# Mutating a helical minibinder against a bacterial tRNA synthase-like protein

The starting design was a 73-residue helical minibinder that lay with its first two helices against a bacterial tRNA(Ile)-lysidine/2-thiocytidine synthase N-terminal domain-containing protein. All structures and binding outcomes described here were computed, not measured.

Target sequence: MQNTDKDQHDTIKCSEETRNETMREKEPDRCREIEKSIIKRFRKEIWRPFVKALNEYDMIKEGDNIAVCISGGKDSMLLAKCMQEILRHGKMEFGLHFLVMDPGYNPANRRMIEENAKTMNIPVTIFDSDIFDVVVDVDQSPCYLCARMRRGFLYANAKKLGCNKIALGHHFDDVIETILMSMLYGAQVNTMMPKLHSTNFEGMELIRPLYLVKEADILAWKDYNGLRFLQCACRFTEAAEAVAGRDENHLSKRQEMKELINSFRRINPHIETNIFKSVENINLDACIGYVKDGERHHFLEEY

Starting binder sequence: NKEEIRELFKELFELREELEKAGVDPDELDDALDDFFAAFFENAQNGEDPVEILKKFLKDMREFKEEFERRRR

Co-folded model of the target and the binder:
Amino acid sequence: MQNTDKDQHDTIKCSEETRNETMREKEPDRCREIEKSIIKRFRKEIWRPFVKALNEYDMIKEGDNIAVCISGGKDSMLLAKCMQEILRHGKMEFGLHFLVMDPGYNPANRRMIEENAKTMNIPVTIFDSDIFDVVVDVDQSPCYLCARMRRGFLYANAKKLGCNKIALGHHFDDVIETILMSMLYGAQVNTMMPKLHSTNFEGMELIRPLYLVKEADILAWKDYNGLRFLQCACRFTEAAEAVAGRDENHLSKRQEMKELINSFRRINPHIETNIFKSVENINLDACIGYVKDGERHHFLEEY
Amino acid sequence: NKEEIRELFKELFELREELEKAGVDPDELDDALDDFFAAFFENAQNGEDPVEILKKFLKDMREFKEEFERRRR
């Protein structure tokens, strides 16, 4: 190795140069309090499970370029802050982009997203399109089509930004609800994966960094900081308000799973963990059949 | 034109429901629609006519349905 003088740039700790900006201290103080709450007050409930998921599932690599999808709800906003904190802690270099798809929010809801992003120091890029107005008249599933369209739109724009990963704010409760829905309505043992390759875009991965974080803890964090967020983007569009209630069947199935899990919790306090781990503990010696690589297998094949 | 796009979306959802009822895996249908909308927005942003993109996809879905039903006979 040639004896190179180390770069004259010492590894200077990123100094307090952010203080050179002439901003009022109250605004930085609130953002810092929100950030501190994640790593201190909710360290066990949010920060540790977040870091554990990143490590256990190998979600982030050096040089990644990650698009965080912001729905405006509590989950996506927490995800944004957690991703900023893990980048700030400095072991790994990667790019972050915060993308909002505005499907036609009424002005109050659009303003709420913008104000929350400013308060939390999340530099969002907001995209819009009037094509979402037309899905509201489609009988029985405006939320279904809206969801498919929003994901497709975000993938296309993440690709334009050179992102190789898309981060979604799904959490522990989403996973166990998916497992139960697959069993009770799909006759399958299936799960929501912590990460997966996109079929849409070669080289793109979807990751779920809040995979091990419980929704109750996200709600507690939200309430602790006095934060208010949107609940569902498509329900708060001007077009969706005119036809409220048309997509109740889809929401009632997931709501049914929440109620079922609540009732089980009263009987067995470990039920959520048991459901979650059940898809990691498949006993192939007692499995009638399964699907792998699109092929169906049966226990008689090796009987 | 918004009215034409609305009618094509209505047709799209109806055809998706028909395919599920015919026995196509709903997860595969959802994946196909996610793929379609990713391409739809990319192509529309590049100047392609959204109506023509939708019409082509619907044609492809109808052809798929006919082939799927033929195999099951």
């Amino acid at each position: 190795m040639q004896n190179t003088d180390k770069d004259q740039h010492d590894t200077i700790k990123c100094s307090e140069e952010t203080r050179n900006e002439t901003m009022r201290e109250k605004e930085p103080d609130r953002c810092r309090e929100i950030e501190k709450s994640i790593i201190k007050r909710f360290r066990k409930e949010i920060w540790r499970p977040f870091v554990k998921a990143l490590n256990e599932y190998d979600m982030i690599k050096e040089g990644d370029n990650i698009a965080v999808c912001i729905s405006g709800g509590k989950d996506s906003m927490l995800l944004a802050k957690c991703m900023q904190e893990i980048l700030r802690h400095g072991k790994m270099e990667f790019g972050l982009h915060f993308l909002v798809m505005d499907p036609g929010y009424n002005p109050a809801n659009r303003r709420m997203i913008e104000e929350n992003a400013k308060t939390m120091n999340i530099p969002v890029t907001i995209f819009d399109s009037d094509i979402f107005d037309v899905v509201v008249d489609v009988d029985q599933s405006p939320c279904y089509l809206c969801a498919r369209m929003r994901r497709g739109f975000l993938y296309a724009n993440a690709k334009k930004l050179g992102c190789n990963k898309i981060a979604l704010g799904h959490h522990f409760d989403d996973v166990i609800e998916t497992i139960l829905m697959s069993m009770l309505y799909g006759a399958q043992v299936n799960t929501m994966m912590p990460k997966l390759h996109s079929t849409n875009f070669e080289g793109m991965e979807l990751i779920r960094p809040l995979y091990l974080v419980k929704e109750a803890d996200i709600l507690a964090w939200k309430d602790y900081n006095g934060l208010r967020f949107l609940q569902c983007a498509c329900r708060f569009t001007e077009a969706a308000e005119a036809v409220a209630g048309r997509d109740e069947n889809h929401l009632s199935k997931r709501q049914e799973m929440k109620e079922l899990i609540n009732s089980f919790r009263r009987i067995n306090p470990h039920i959520e963990t048991n459901i979650f781990k059940s898809v990691e503990n498949i006993n192939l010696d007692a499995c009638i059949g399964y699907v792998k690589d699109g092929e169906r297998h049966h226990f008689l094949e090796e009987y | 034109n918004k009215e034409e796009i609305r009618e094509l979306f209505k047709e799209l959802f109806e055809l998706r429901e028909e395919l599920e009822k015919a026995g196509v895996d709903p997860d595969e249908l959802d994946d196909a629609l996610d793929d379609f909308f990713a391409a739809f927005f990319e192509n529309a942003q590049n100047g392609e006519d959204p109506v023509e993109i939708l019409k082509k996809f619907l044609k492809d879905m109808r052809e798929f349905k006919e082939e799927f039903e033929r195999r099951r006979r």

Binder residues I5, F9, F37, F40 and F41 covered a hydrophobic patch around target I131 and M149, while binder F13, R16, D30 and L33 surrounded target Y144. Salt bridges joined binder R6 to target D137, binder D34 to target R148 and R151, and binder E42 to target K159. Each mutant was compared with the current lead, initially this design.

## A38Q+F41K

A38Q+F41K ranked far worse, and the mutant could not be placed reliably on the target. Binder A38 had rested against target G152 and F201, and binder F41 against target I131, F132, M149 and F153. Burying a charge or a polar amide there was probably costly, although neither mutation was tested alone.

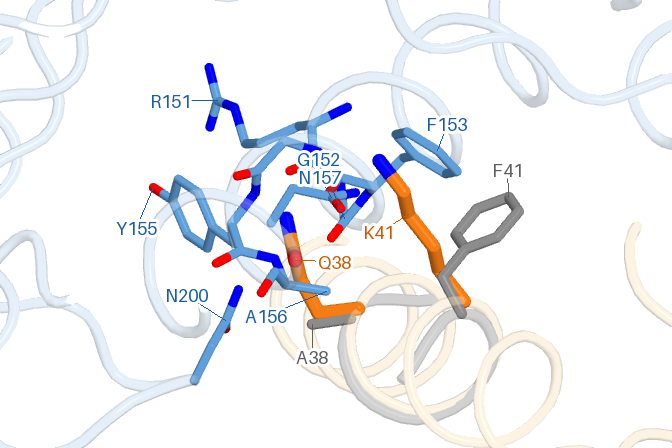
A38Q+F41K laid onto the earlier pose near target G152 and F153, with old side chains gray, new ones orange and target residues blue. Here and below, any dashes link polar atoms that lie close in one sampled model; only those that persist from model to model count as bonds in the text.

## K2R+R6L

K2R+R6L was predicted to be tolerated, leaving the current lead in place. Binder L6 exchanged the salt bridge to target D137 for packing against target V134, D137 and V138. Binder R2 formed its own bridge to that aspartate, which may have compensated.

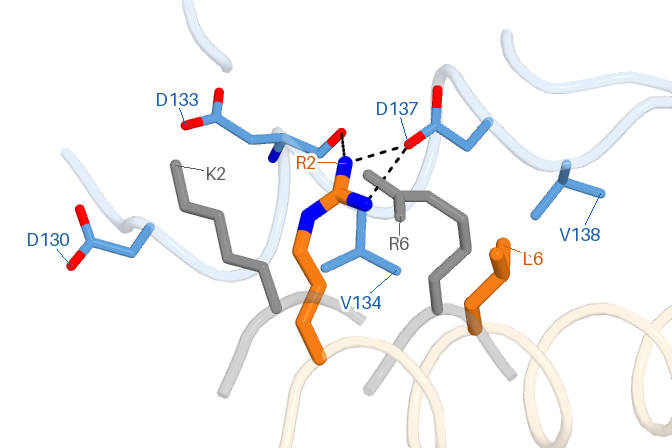
K2R+R6L beside target D133, V134, D137 and V138.

## K10L+F13W

K10L+F13W ranked about the same and was not kept. Binder L10, like the lysine, only grazed the target. Binder W13 preserved packing against target S141 and Y144 and reached Q140, suggesting room for a larger ring, though binder A38 and F41 lost some contact.

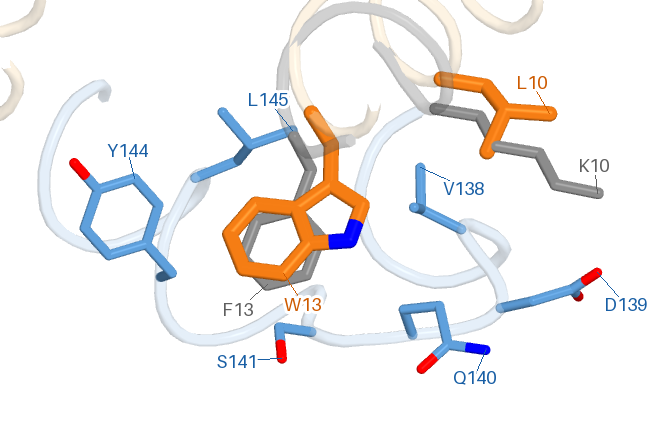
K10L+F13W near target V138, Q140, S141 and Y144.

## R6K+D35G

The calculation was indifferent to R6K+D35G, so the current lead stayed. Binder K6 still touched target D137 but made no salt bridge. Glycine removed the hydrogen bonds from binder position 35 to target T199 and N200, but binder D31 bonded to both instead, perhaps offsetting the loss.

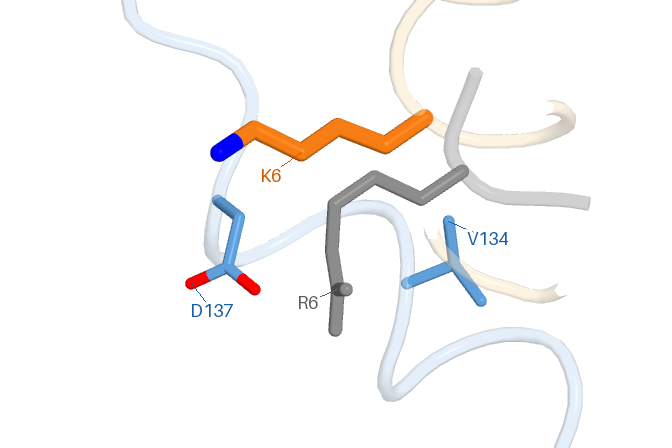
R6K beside target V134 and D137.

## D27S+L33W

D27S+L33W left the ranking essentially unchanged and was set aside. Binder position 27 went from marginal contact to none that lasted. Binder W33 gave up the leucine's packing against target Y144 and R148 and merely brushed the surface, so a larger side chain did not mean more contact.

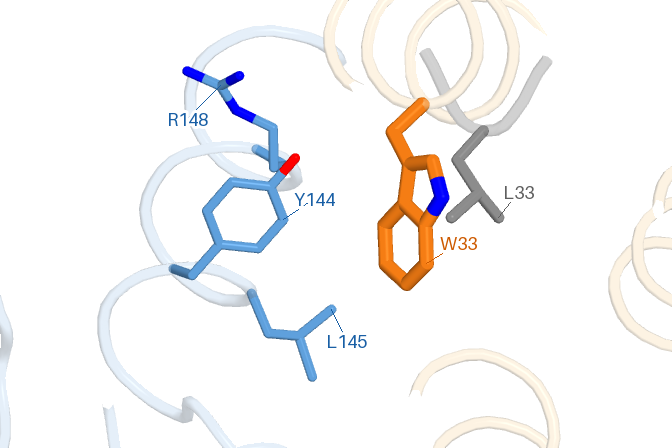
L33W near target Y144, L145 and R148.

## K10N+P50Q

K10N+P50Q ranked better and became the current lead. Where binder K10 had hardly reached target V138 and D139, asparagine packed against both and hydrogen-bonded to the backbone and side chain of target D139. Binder R6 lost its salt bridge to target D137 but gained contact with target V138.

A short polar side chain plausibly fitted this target loop better than a long, flexible lysine. Binder Q50, on helix 3, only skimmed target I131, although its share of the gain was not isolated.

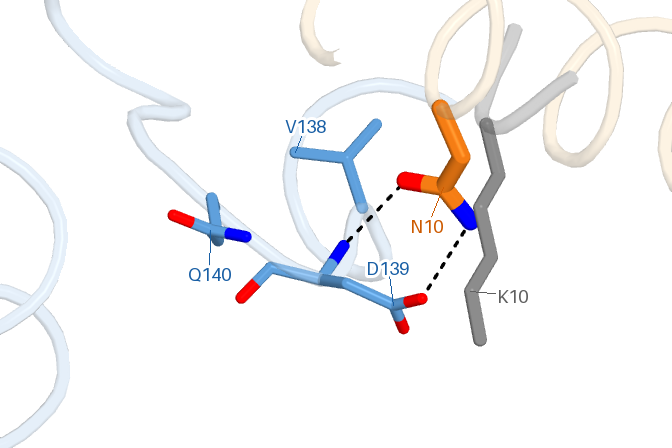
K10N beside target V138, D139 and Q140.

## D27R+D30G

With D27R+D30G, the modelled interface deteriorated. In the current lead, binder D27 had a hydrogen bond to target T178 and a salt bridge to target R254; arginine lost these and lay against target N190. Glycine removed the hydrogen bond from binder D30 to target Y144, and binder R16 lost its bond to that tyrosine too. Either missing carboxylate could have mattered.

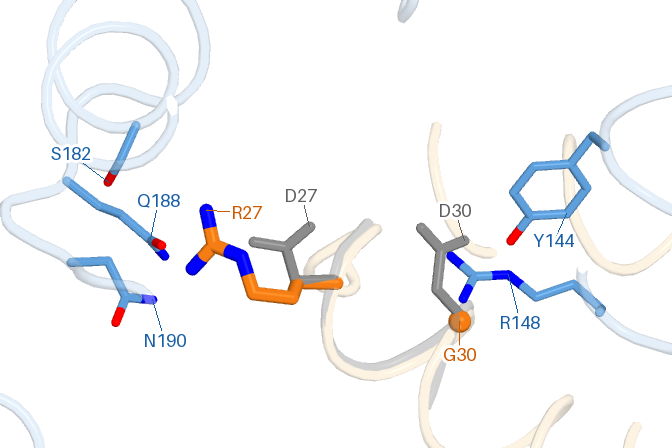
D27R+D30G near target Y144, R148 and N190, with the old binder laid onto the new pose.

## D25E+F37L

D25E+F37L was disfavored by the calculation. Binder loop position 25 remained peripheral, and binder L37 touched target R148 and M149 just as phenylalanine had. However, binder F9 lost packing against target V134 and V138, hinting that the larger ring had helped to seat other interface residues.

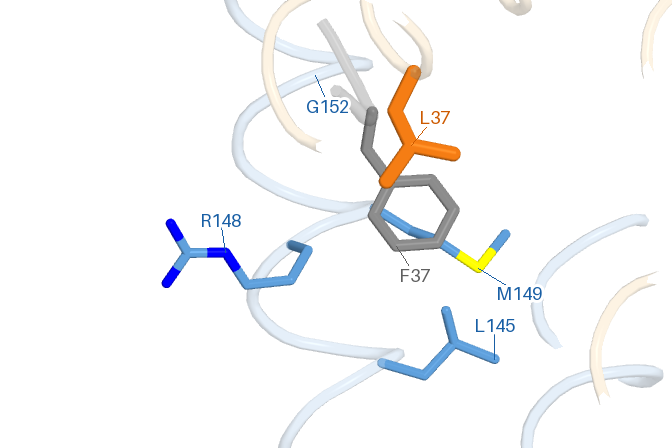
F37L among target L145, R148, M149 and G152.

## P26D+A38I

The modelled interface improved with P26D+A38I, and both mutations joined K10N+P50Q in the current lead. Binder D26 gave up the proline's contact with target M181. Binder I38 stayed against target G152 and Y155 and exchanged target F201 for N200, to which binder D31 and D35 gained hydrogen bonds.

A glycine leaves space on a helix surface, and isoleucine may have filled the space over target G152 better than alanine. Aspartate also commonly suits the start of a helix, so the credit could not be divided.

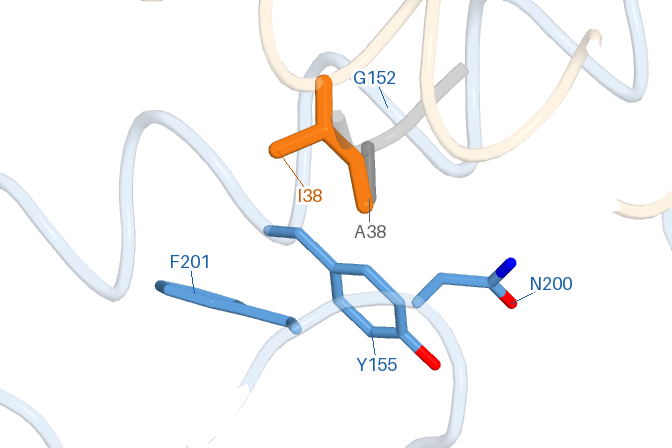
A38I among target G152, Y155, N200 and F201.

## D30K+D35H

D30K+D35H ranked worse. In the current lead, binder D30 hydrogen-bonded to target Y144 and formed a salt bridge with target R148. Lysine lost both and put a positive charge beside the arginine, a likely source of repulsion. Binder H35 still packed against target N200 but lacked the aspartate's hydrogen bond.

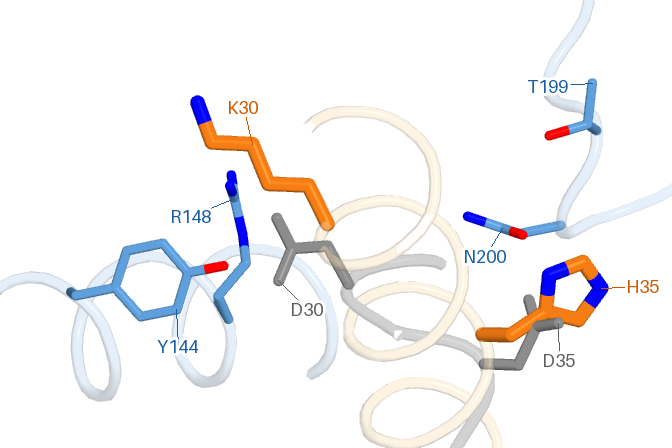
D30K+D35H near target Y144, R148, T199 and N200.

## L12S+D30E

L12S+D30E was predicted to be severely damaging. Binder E30 kept the hydrogen bond to target Y144 and the salt bridge to target R148, though it no longer packed against them, and binder L12 had scarcely touched the target. These contacts did not readily explain so large a drop. The longer glutamate may have fitted poorly, or serine may have destabilized the binder's own fold.

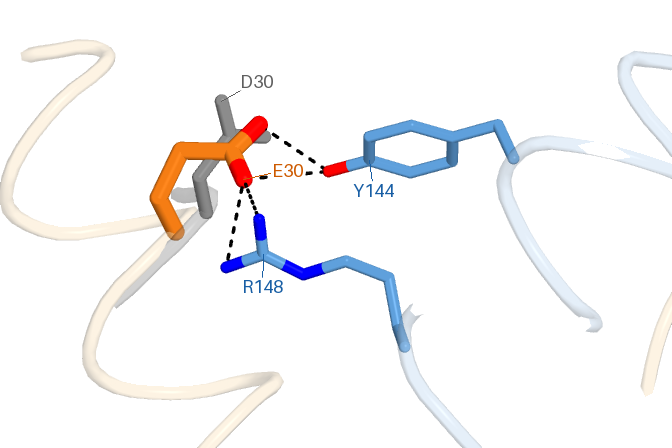
D30E beside target Y144 and R148.

## F13D+E42D

The calculation strongly disfavored F13D+E42D. Binder D13 hydrogen-bonded to the backbone of target S141 but lost the ring's packing against target Q140 and Y144. The binder shifted, and its N10 and R16 lost hydrogen bonds to target D139 and Y144, respectively. Binder D42 lost packing but kept the salt bridge to target K159, making the missing ring the likelier cause.

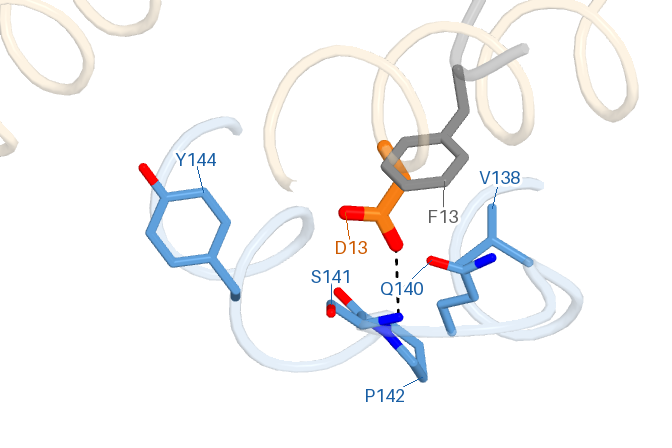
F13D near target Q140, S141 and Y144.

## N10D+D35R

N10D+D35R was predicted to be tolerated but did not displace the current lead. Binder D10 kept its packing and its hydrogen bond to the backbone of target D139, despite their like charges. That backbone bond may therefore have mattered more than the side-chain bond. Binder R35 still lay against target N200, without hydrogen bonding.

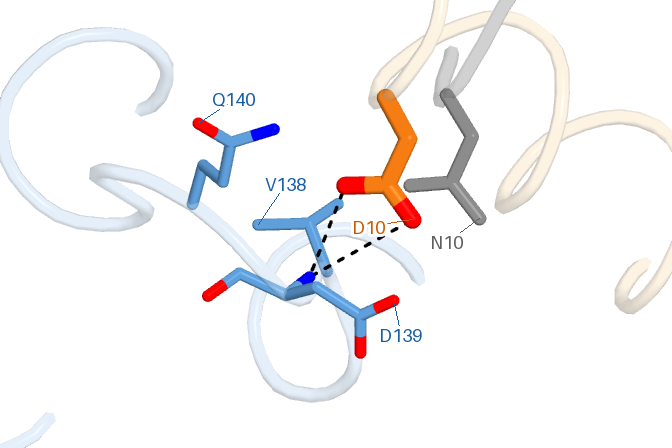
N10D beside target V138, D139 and Q140.

## D30I+L33M

The modelled interface deteriorated sharply with D30I+L33M. Binder I30 touched target Y144 but could supply neither the hydrogen bond to it nor the salt bridge to target R148. Methionine at binder position 33 packed against target R148 instead of Y144. Several binder phenylalanines gained contact with target L145, which apparently did not make up for the lost polar interactions.

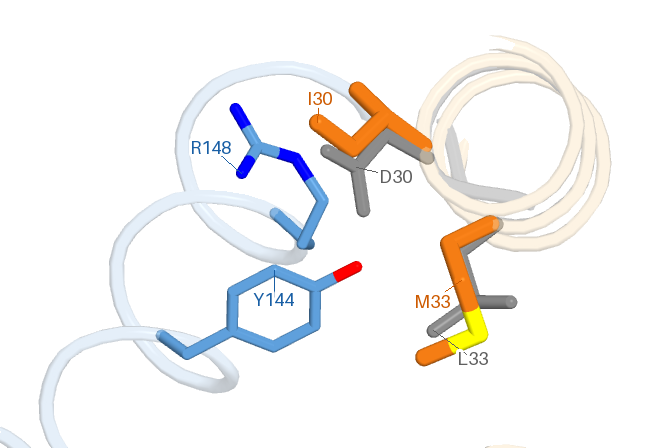
D30I+L33M near target Y144 and R148, with the old binder laid onto the new pose.

## N10D+F37L

N10D+F37L ranked far worse. Binder D10 again bonded to the backbone of target D139, and binder L37 again touched target R148 and M149, while binder F9 lost packing against target I131 and V138. Because N10D had been tolerated alongside D35R, and both mutants carrying F37L ranked lower, the leucine was the more probable cause.

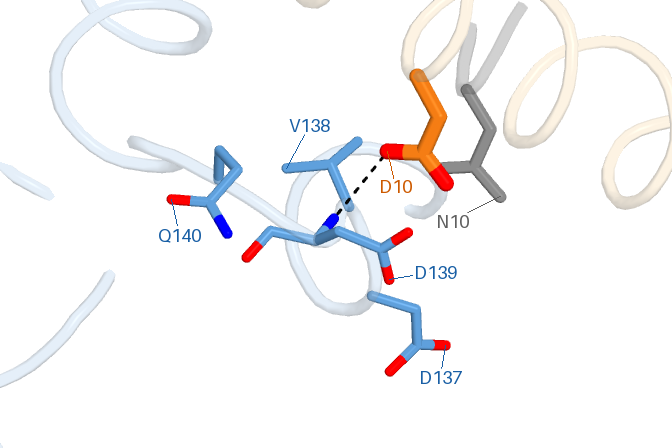
N10D near target D137, V138, D139 and Q140.

## F9E+D31E

F9E+D31E was heavily disfavored by the calculation. Binder F9 had nestled among target I131, V134, V135, V138 and M149, of which glutamate retained only V138. The pose shifted, and binder K2 and I5 lost their packing on that patch, while binder E31 hydrogen-bonded to target T199. Placing a carboxylate among hydrophobic side chains probably drove the decline.

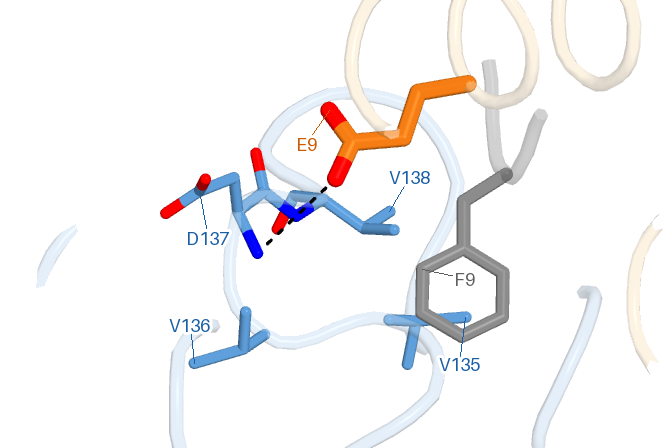
F9E near target V135, D137 and V138, with the old binder laid onto the new pose.

## The final design

The best design carried K10N+P26D+A38I+P50Q. It ranked far better than the starting design, and its interface was predicted with confidence.

Final binder sequence: NKEEIRELFNELFELREELEKAGVDDDELDDALDDFFIAFFENAQNGEDQVEILKKFLKDMREFKEEFERRRR

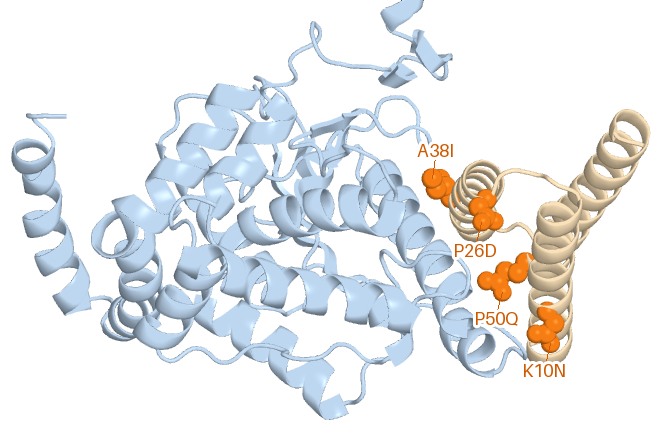
The whole final complex, with the target pale blue, the binder pale orange and side chains that differ from the start as orange spheres.

## What this target wants from a binder

Because mutations came in pairs, preferences at single positions remained inferences. The predictions favored an aromatic core, with binder F9, F37 and F41 over the patch around target I131 and M149, and phenylalanine or tryptophan at binder position 13 against target Y144.

Around that core, they favored a short hydrogen-bonding side chain at binder position 10 for the backbone of target D139, and aspartate at binder position 30 for target Y144 and R148. Binder I38 over target G152 was favored in combination with binder D26. The salt bridges of binder D34 were present at the start and end but never tested by mutation, while binder positions 2, 6 and 35 accepted some variation.

The calculation argued against charges at binder positions 9, 13 and 41, and against shrinking binder F37 to leucine. It also disfavored every mutant that replaced binder D30, even with glutamate.